A two-helix minibinder against a LAGLIDADG homing endonuclease

Our starting design was a 66-residue minibinder that laid its two helices along a mostly helical surface of its target, a LAGLIDADG homing endonuclease from Littorina saxatilis, or possibly one domain of it. Every structure and binding effect here was computed, and none was measured.

Target sequence: MGPSKAPDAFDFTQPTKWPEWKQRFERYRSASKLDKDEEKVQVSALIYAMGNEAERIFLSFGLSDADSKKFDVVLGKFDGYFVPKRNIIHERARFHVRNQKPDENIETYVRALHELTATAEFPNKEESIRDRLVLGVPDTELSEKLQLKPDASGSQV

Starting binder: NLREILKELRREAKEQEEEIEELMEEQEETDDPEEYAELEEEFERVFRVNSRQKARFMRLFRRLQQ

Computed backbone of the complex, before any changes:
Amino acid sequence: MGPSKAPDAFDFTQPTKWPEWKQRFERYRSASKLDKDEEKVQVSALIYAMGNEAERIFLSFGLSDADSKKFDVVLGKFDGYFVPKRNIIHERARFHVRNQKPDENIETYVRALHELTATAEFPNKEESIRDRLVLGVPDTELSEKLQLKPDASGSQV
Amino acid sequence: NLREILKELRREAKEQEEEIEELMEEQEETDDPEEYAELEEEFERVFRVNSRQKARFMRLFRRLQQ
Repeated sequence: MGPSKAPDAFDFTQPTKWPEWKQRFERYRSASKLDKDEEKVQVSALIYAMGNEAERIFLSFGLSDADSKKFDVVLGKFDGYFVPKRNIIHERARFHVRNQKPDENIETYVRALHELTATAEFPNKEESIRDRLVLGVPDTELSEKLQLKPDASGSQV
Repeated sequence: NLREILKELRREAKEQEEEIEELMEEQEETDDPEEYAELEEEFERVFRVNSRQKARFMRLFRRLQQ
């Protein structure tokens, strides 16, 4: 019967789609019996299927001649190139969504923000913390920072 | 007025922050690479919008404080 179709070339402008593309390539590799070929052939097939930037990126890994012919080693290098083991953007996002909790005093909140910025390559930590202290505080504290008056109708219940 | 604009911008930003947290949690729970990639694309979209909204908020807030 007809063999599995090789996947379309990878879209290098969307590196976060790498896990999806890799899975399709691995299904193709198994269905076409490419996985039974010599590993150097499998590496060549991977790079060819990925398309226009794959060879440049592959060469940038600086692999030894022996390692450059090992499919799992090369695939692992592409994994690390597109989807880093530590997702720095998600680490930074944890800071950027951290609001003061209802029972958290300001000193504890500031300490938590400092801990979230301890990750390497978090630029302008002190400015970011100052901004977060405006964005993340409860509505009542924001009203004081904006100097908004509470409802003065005299509600008593 | 400027104070009402600031309150609305922060409200919108907090709604987006909740969505960002949900997306990250869903990504941590999936072991399907295609689903992970789809969630990451949506996360990046919402994170960019949220970042722009927060930058607008901070610019206006600093003007109010002058």

Residues numbered above 66 belong to the target, and the rest to the binder unless I say otherwise. At one end, L6, F57, M58 and F61 covered a hydrophobic patch formed by the target's V134, L135 and L146. Further along, I20, M24, F43 and F47 lay against the target from I89 to V97. Each candidate was made from the best design so far, which I'll call the template.

The first candidate carried R10I, E41Q and F61M. R10 had hydrogen-bonded to the target backbone and paired with D139, E41 had paired with the target's K17, and F61 had covered V134 and L146. With these mutations, the binder was predicted to grip far worse. No reliable pose emerged, though isoleucine's inability to replace arginine's hydrogen bonds may have contributed.

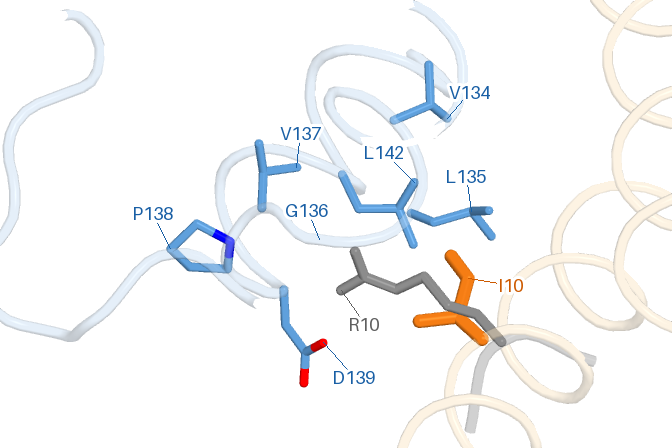
R10I laid onto the template's pose near L135, V137 and D139, with the old side chain gray, the new one orange and target residues blue. These views use one predicted model apiece and draw its polar contacts as dashes; the description keeps to bonds found in a majority of the models.

Next came E17L, D32S and F61P. E17 had bonded to N99 and R132, D32 had sat free in the loop, and F61 had rested on the hydrophobic patch. In the model, this set seemed to hurt binding badly, leaving no trustworthy pose. Leucine cannot make a salt bridge, and proline probably disrupted the second helix.

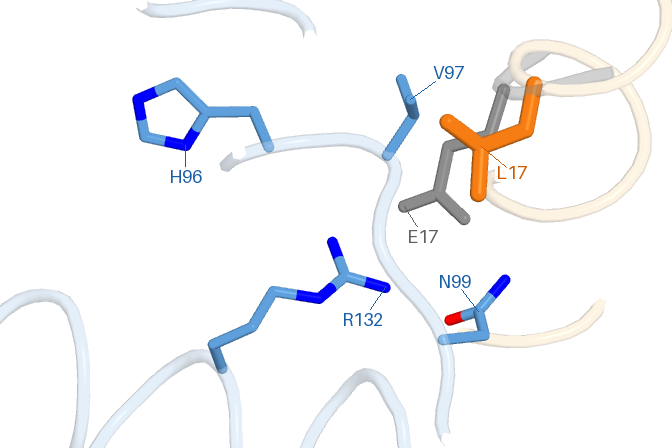
E17L laid onto the template's pose beside V97, N99 and R132.

Another candidate combined E17I, E41K and F47L. The glutamates had paired with the target's R132 and K17 respectively, and F47 had leaned on A93 and H96. Compared with the template, it showed a large loss of predicted affinity. It could not be placed with confidence, but removing those acidic side chains was a plausible cause.

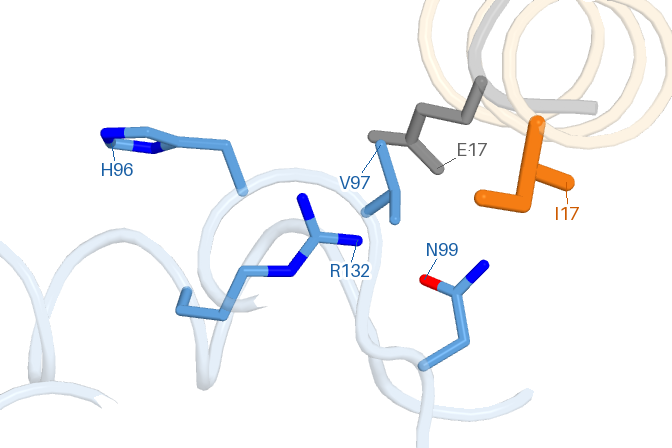
E17I laid onto the template's pose near V97, N99 and R132.

Then came L6Q, P33A and E40A. L6 had touched L146, P33 had no lasting partner, and E40 had hydrogen-bonded to H90. Together they produced much looser modelled binding. The pose was uncertain, so I can only suggest that glutamine suited the oily L146 poorly, or that the bond to H90 was missed.

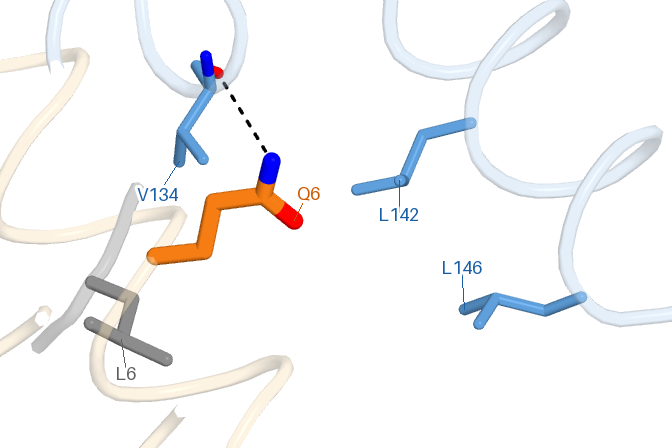
L6Q with the target's V134, L142 and L146.

R3K, E21D and F47M followed. R3 had bonded to the backbone of L146, E21 had rested on V97, and F47 on A93 and H96. By the model's reckoning, this was about as good a binder as the template, which stayed. K3 let go, D21 only grazed V97, and M47 kept A93, suggesting that the lost contacts were dispensable.

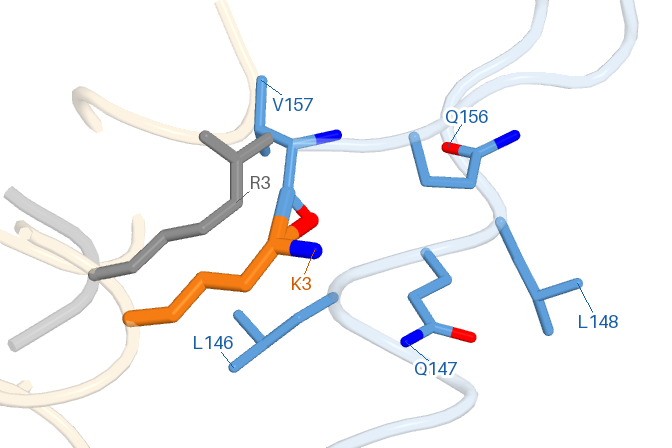
R3K near the target's L146 and Q147.

Now consider K7L, K54E and F61Y. K7 had only brushed L146, K54 had bonded to the H96 backbone while sitting near the positive R132, and F61 had touched V134, K145 and L146. The prediction was a gain in affinity, and all three mutations entered the template. L7 settled against L142, S143 and L146, E54 formed a salt bridge with R132, and Y61 kept V134 and L146. Meanwhile R10 traded D139 for N99. Covering more hydrophobic surface and turning repulsion into attraction probably helped, though neither was tested alone.

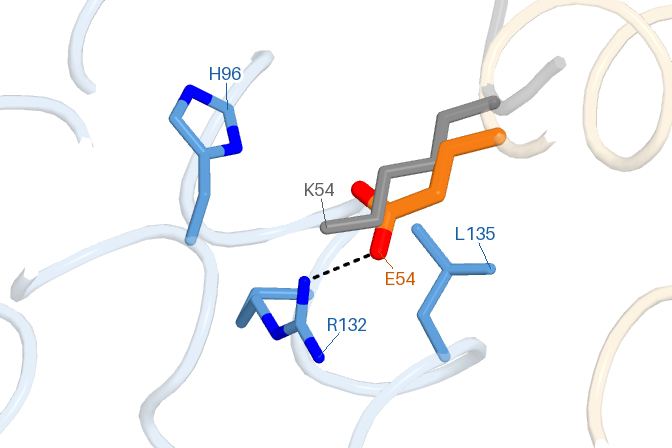
K54E with the target's H96, R132 and L135.

The next candidate had E21T, V46T and L64Y. E21 had lain on V97, V46 had no regular contact, and L64 had skimmed L146, K149 and P150. This binder was expected to grip about the same, and was not adopted. Y64 added backbone hydrogen bonds to L146 and K149 while T21 nearly left V97, so those changes apparently mattered little or cancelled.

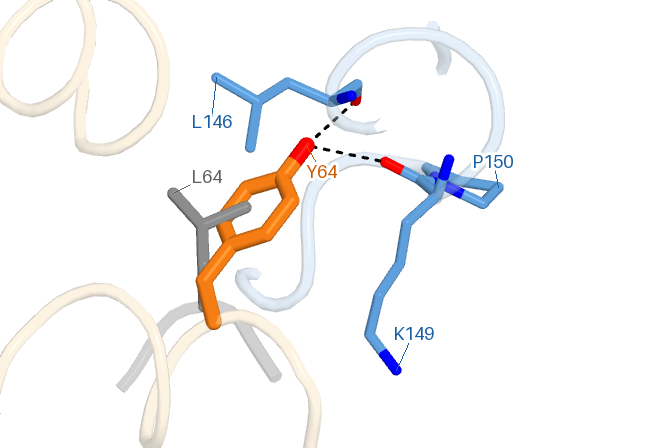
L64Y beside the target's L146, K149 and P150.

I20G, F43W and Q65E came together. I20 had touched V97, F43 had nestled among I89, H90 and A93, and Q65 had rested on K149. They seemed to hurt predicted binding severely. W43 kept its neighbours and E65 paired with K149, but G20 lost V97. Glycine may have left a gap and weakened the helix, or tryptophan may have been too bulky.

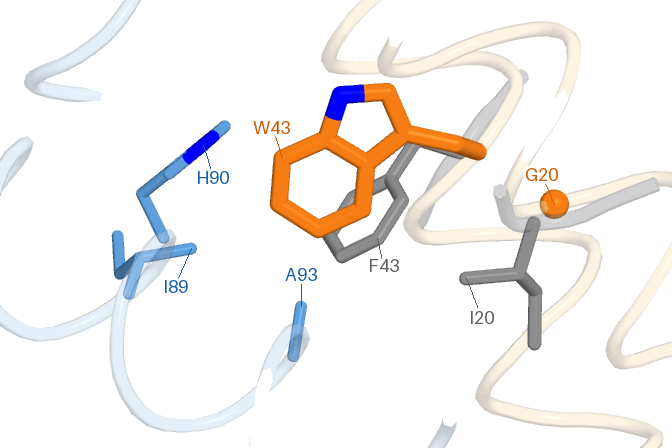
F43W and I20G near I89, H90 and A93, with the template laid onto the new pose.

Then we had K14V, E17K and L64Y. K14 had paired with D139, E17 had bonded to R132 and N99, and L64 had hardly engaged the target. Against the template, this binder showed a loss of computed affinity. V14 made no stable contact, and the binder's new K17 put positive charge beside R132. Y64 bonded to the L146 backbone and had been tolerated before, so the charge changes were the likelier cause.

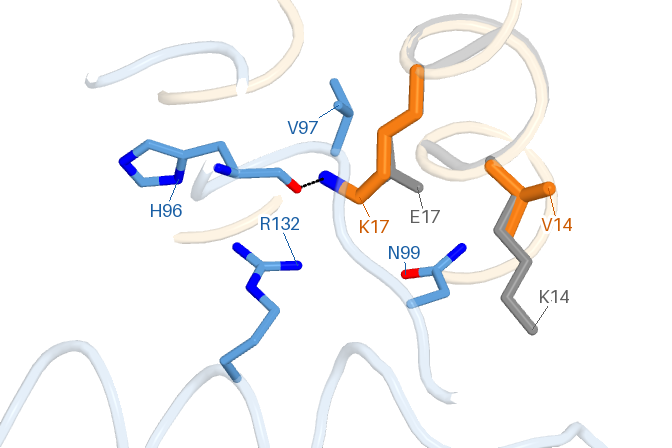
E17K and K14V near H96, N99 and R132, with the template laid onto the new pose.

Next were F47L, F57L and L64F. F47 had spanned I89, A93 and H96, F57 had covered L135 and L142, and L64 had made only glancing contact. These produced far looser predicted binding. L47 reached only A93, L57 only L135, and F64 found no partner. Thinner packing was a plausible cause, although methionine at 47 had been tolerated with similarly reduced reach.

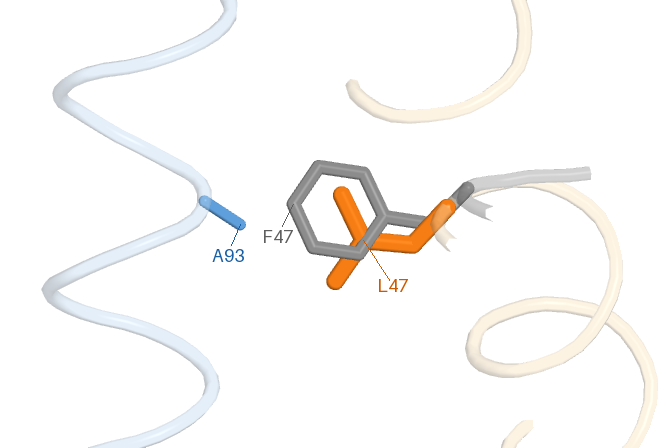
F47L beside A93, with the template laid onto the new pose.

Another set was Q27E, E28W and Q65H. Q27 had hydrogen-bonded to H90, E28 had paired with R94, and Q65 had touched K149. The model judged this a much weaker binder. The pose moved, E27 kept H90, H65 bonded to the K145 backbone, and W28 lost contact. Losing the R94 salt bridge may have contributed.

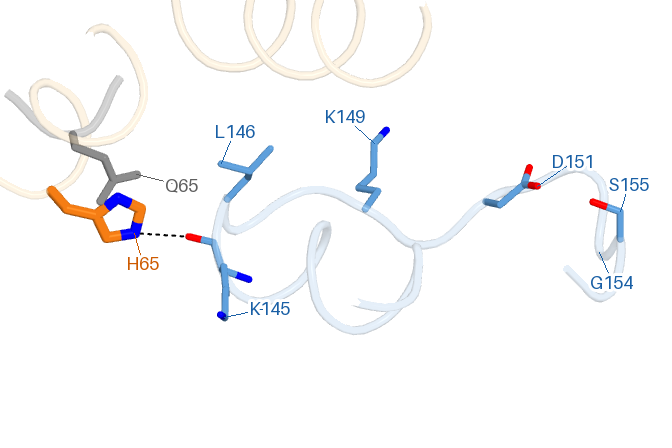
Q65H near the target's K145, L146 and K149.

Now take R10H, K14R and S51M. R10 had bonded to N99 and the L135 backbone while lying near R132, K14 had paired with D139, and S51 had no consistent partner. Predicted affinity rose, and this candidate became the template. H10 hydrogen-bonded to D139 and the backbones of L135 and V137. R14 took over N99 and also bonded to the L135 backbone, despite the nearby R132, while M51 lay against H96. Positions 10 and 14 had in effect swapped partners. That arrangement may have fitted the target's loops better, but the added methionine packing could also explain the gain.

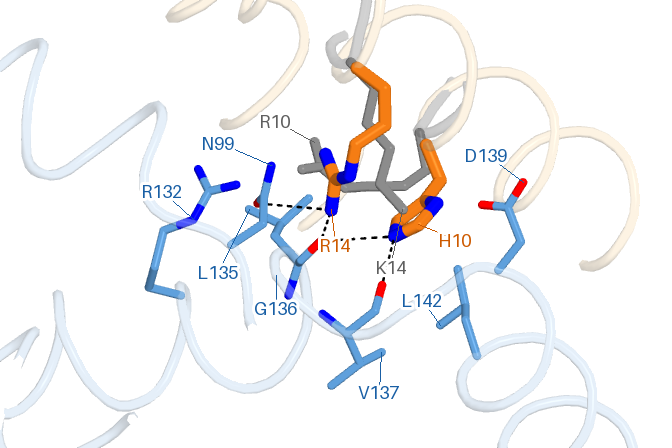
R10H and K14R among N99, R132, L135, V137 and D139, with the previous template laid onto the new pose.

Q27F, R62M and L64Q followed. Q27 had bonded to H90, R62 had bridged E127 and D131, and L64 now touched D151. With these, the binder was predicted to grip worse. F27 merely rested on H90, M62 lost the acidic pair, and Q64 reached L146 and the K149 backbone. The lost polar contacts probably outweighed the new ones.

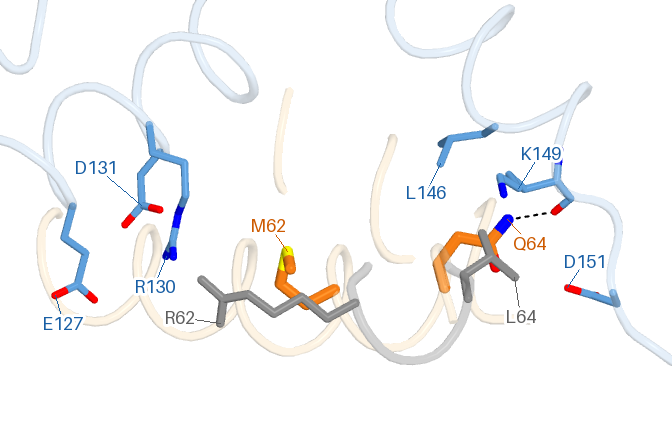
L64Q and R62M near the target's E127, D131, L146 and K149.

Then came E21T, M24L and R62Y. E21 had touched V97, M24 had covered H90, A93 and R94, and R62 had held the acidic pair. These seemed not to matter much for modelled binding, and the template stood. T21 grazed V97, L24 kept H90 and R94, and Y62 hydrogen-bonded to D131, perhaps standing in for the salt bridges.

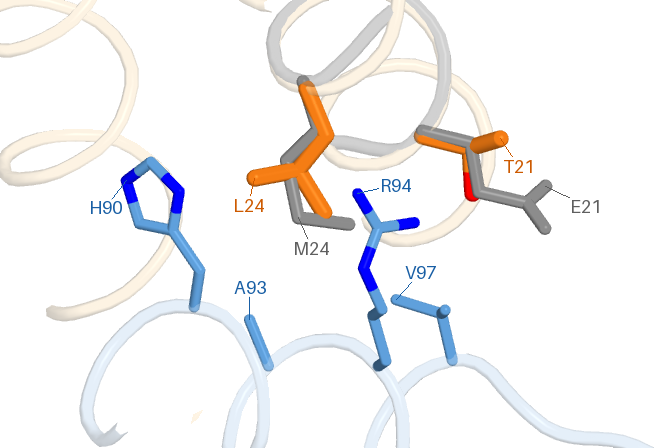
M24L and E21T near H90, A93, R94 and V97, with the template laid onto the new pose.

The next candidate carried E21Y, F43Q and R62K. E21 had met V97, F43 had covered I89, H90 and A93, and R62 had paired with E127 and D131. Predicted affinity fell steeply. Y21 had no lasting contact, Q43 scarcely reached H90, and K62 only brushed E127. Losing both the aromatic packing and the hold on D131 was the likely reason.

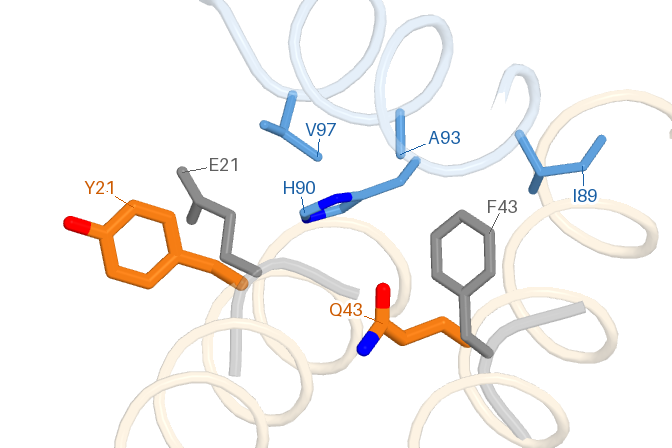
F43Q and E21Y with the target's I89, H90, A93 and V97.

R3Y, R14S and Q27F were tried together. R3 had lain on L146, R14 had bonded to N99 and L135, and Q27 to H90. The result was a large loss of computed affinity. Y3 gained hydrogen bonds to S143 and Q147, but F27 could only lean on H90, and S14 was probably too short to reach arginine's partners.

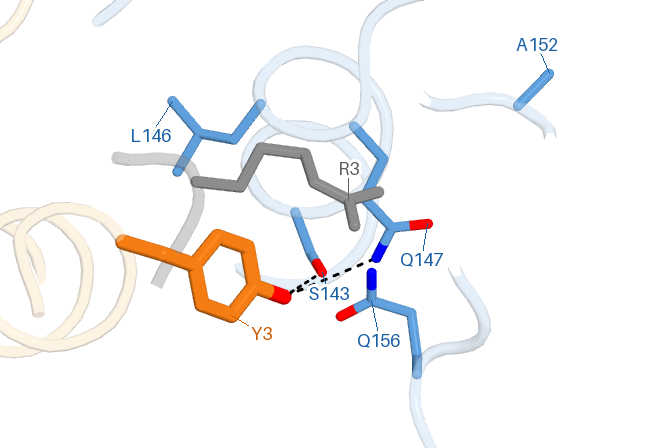
R3Y near the target's S143, L146 and Q147.

Then we had L6F, Q27T and M58K. L6 had touched L146, Q27 had bonded to H90, and M58 had rested on D131 and L135. These produced much looser predicted binding. The binder shifted, with F6 moving to V134, D139 and L142, T27 keeping H90, and K58 disengaging. L7 also lost L142 and S143, so extra bulk and charge may have upset the hydrophobic fit.

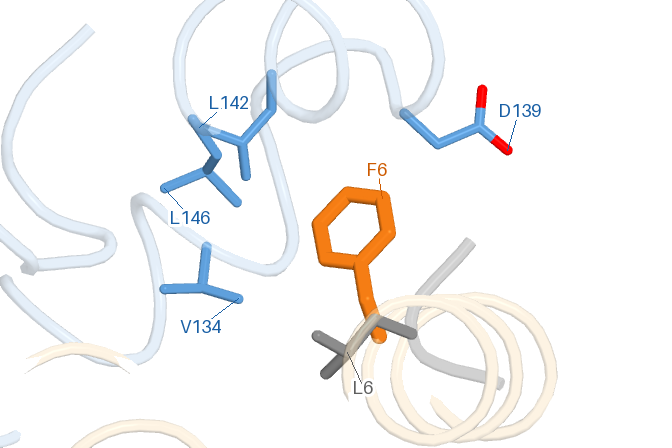
L6F among the target's V134, D139, L142 and L146.

I20V, Y61L and L64I came next. I20 had touched V97, Y61 had covered V134 and L146, and L64 had met D151. By the model's reckoning, this was a far weaker binder. In a displaced pose, V20 and L61 hardly reached the target and I64 lost contact. The smaller side chains at 20 and 61 probably left space unfilled.

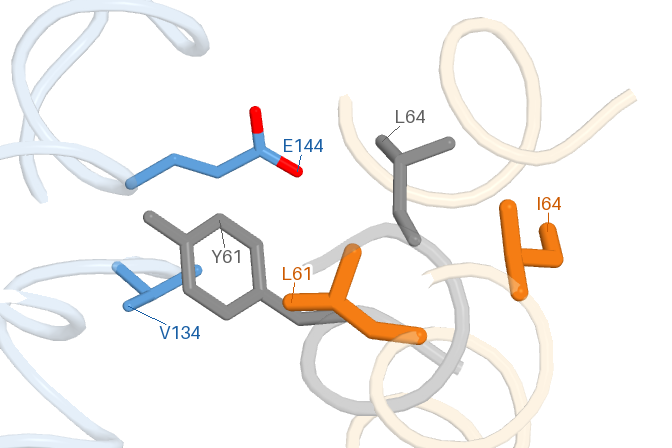
Y61L and L64I near V134 and E144, with the template laid onto the new pose.

Another candidate combined L6F, R14M and F43T. L6 had rested on L146, R14 had bonded to N99 and L135, and F43 had covered I89, H90 and A93. Predicted affinity dropped sharply. The pose changed, and although F6 kept L146, M14 and T43 made only faint contact. Lost hydrogen bonds and lost aromatic packing could both have been responsible.

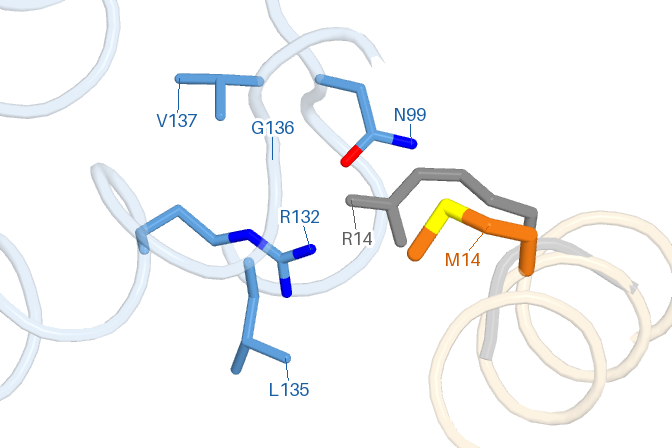
R14M beside the target's N99, R132 and L135.

The best design overall therefore carried K7L, R10H, K14R, S51M, K54E and F61Y. It had a confidently modelled interface and was predicted to bind far better than the start.

Final binder: NLREILLELHREAREQEEEIEELMEEQEETDDPEEYAELEEEFERVFRVNMRQEARFMRLYRRLQQ

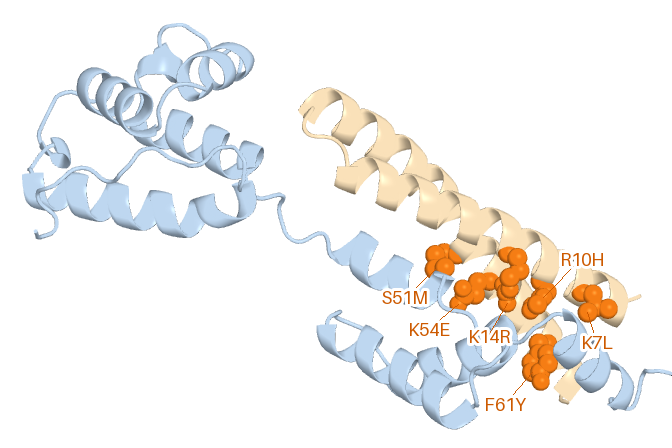
The final complex, with the target pale blue, the binder pale orange and the side chains changed from the start as orange spheres.

So what did this target want? Mutations always came in groups, so each preference is an inference. The predictions favored broad hydrophobic cover, with L6, L7, F57, M58 and Y61 over the target's V134, L135, L142 and L146, and with I20, M24, F43, F47 and M51 along I89 to V97. Around that, they favored matched polar partners: E17 and E54 facing R132, E28 facing R94, hydrogen-bond donors such as H10 and R14 at the target's loops, and a side chain at 62 able to bond to D131.

Positions 3, 21 and 64 accepted some change, as did leucine at 24 and methionine at 47. The predictions went against candidates that shrank residues 20, 43, 57 or 61, replaced L6 with something polar or bulkier, put lysine at 17 or 58, or stripped the long polar side chain from 14.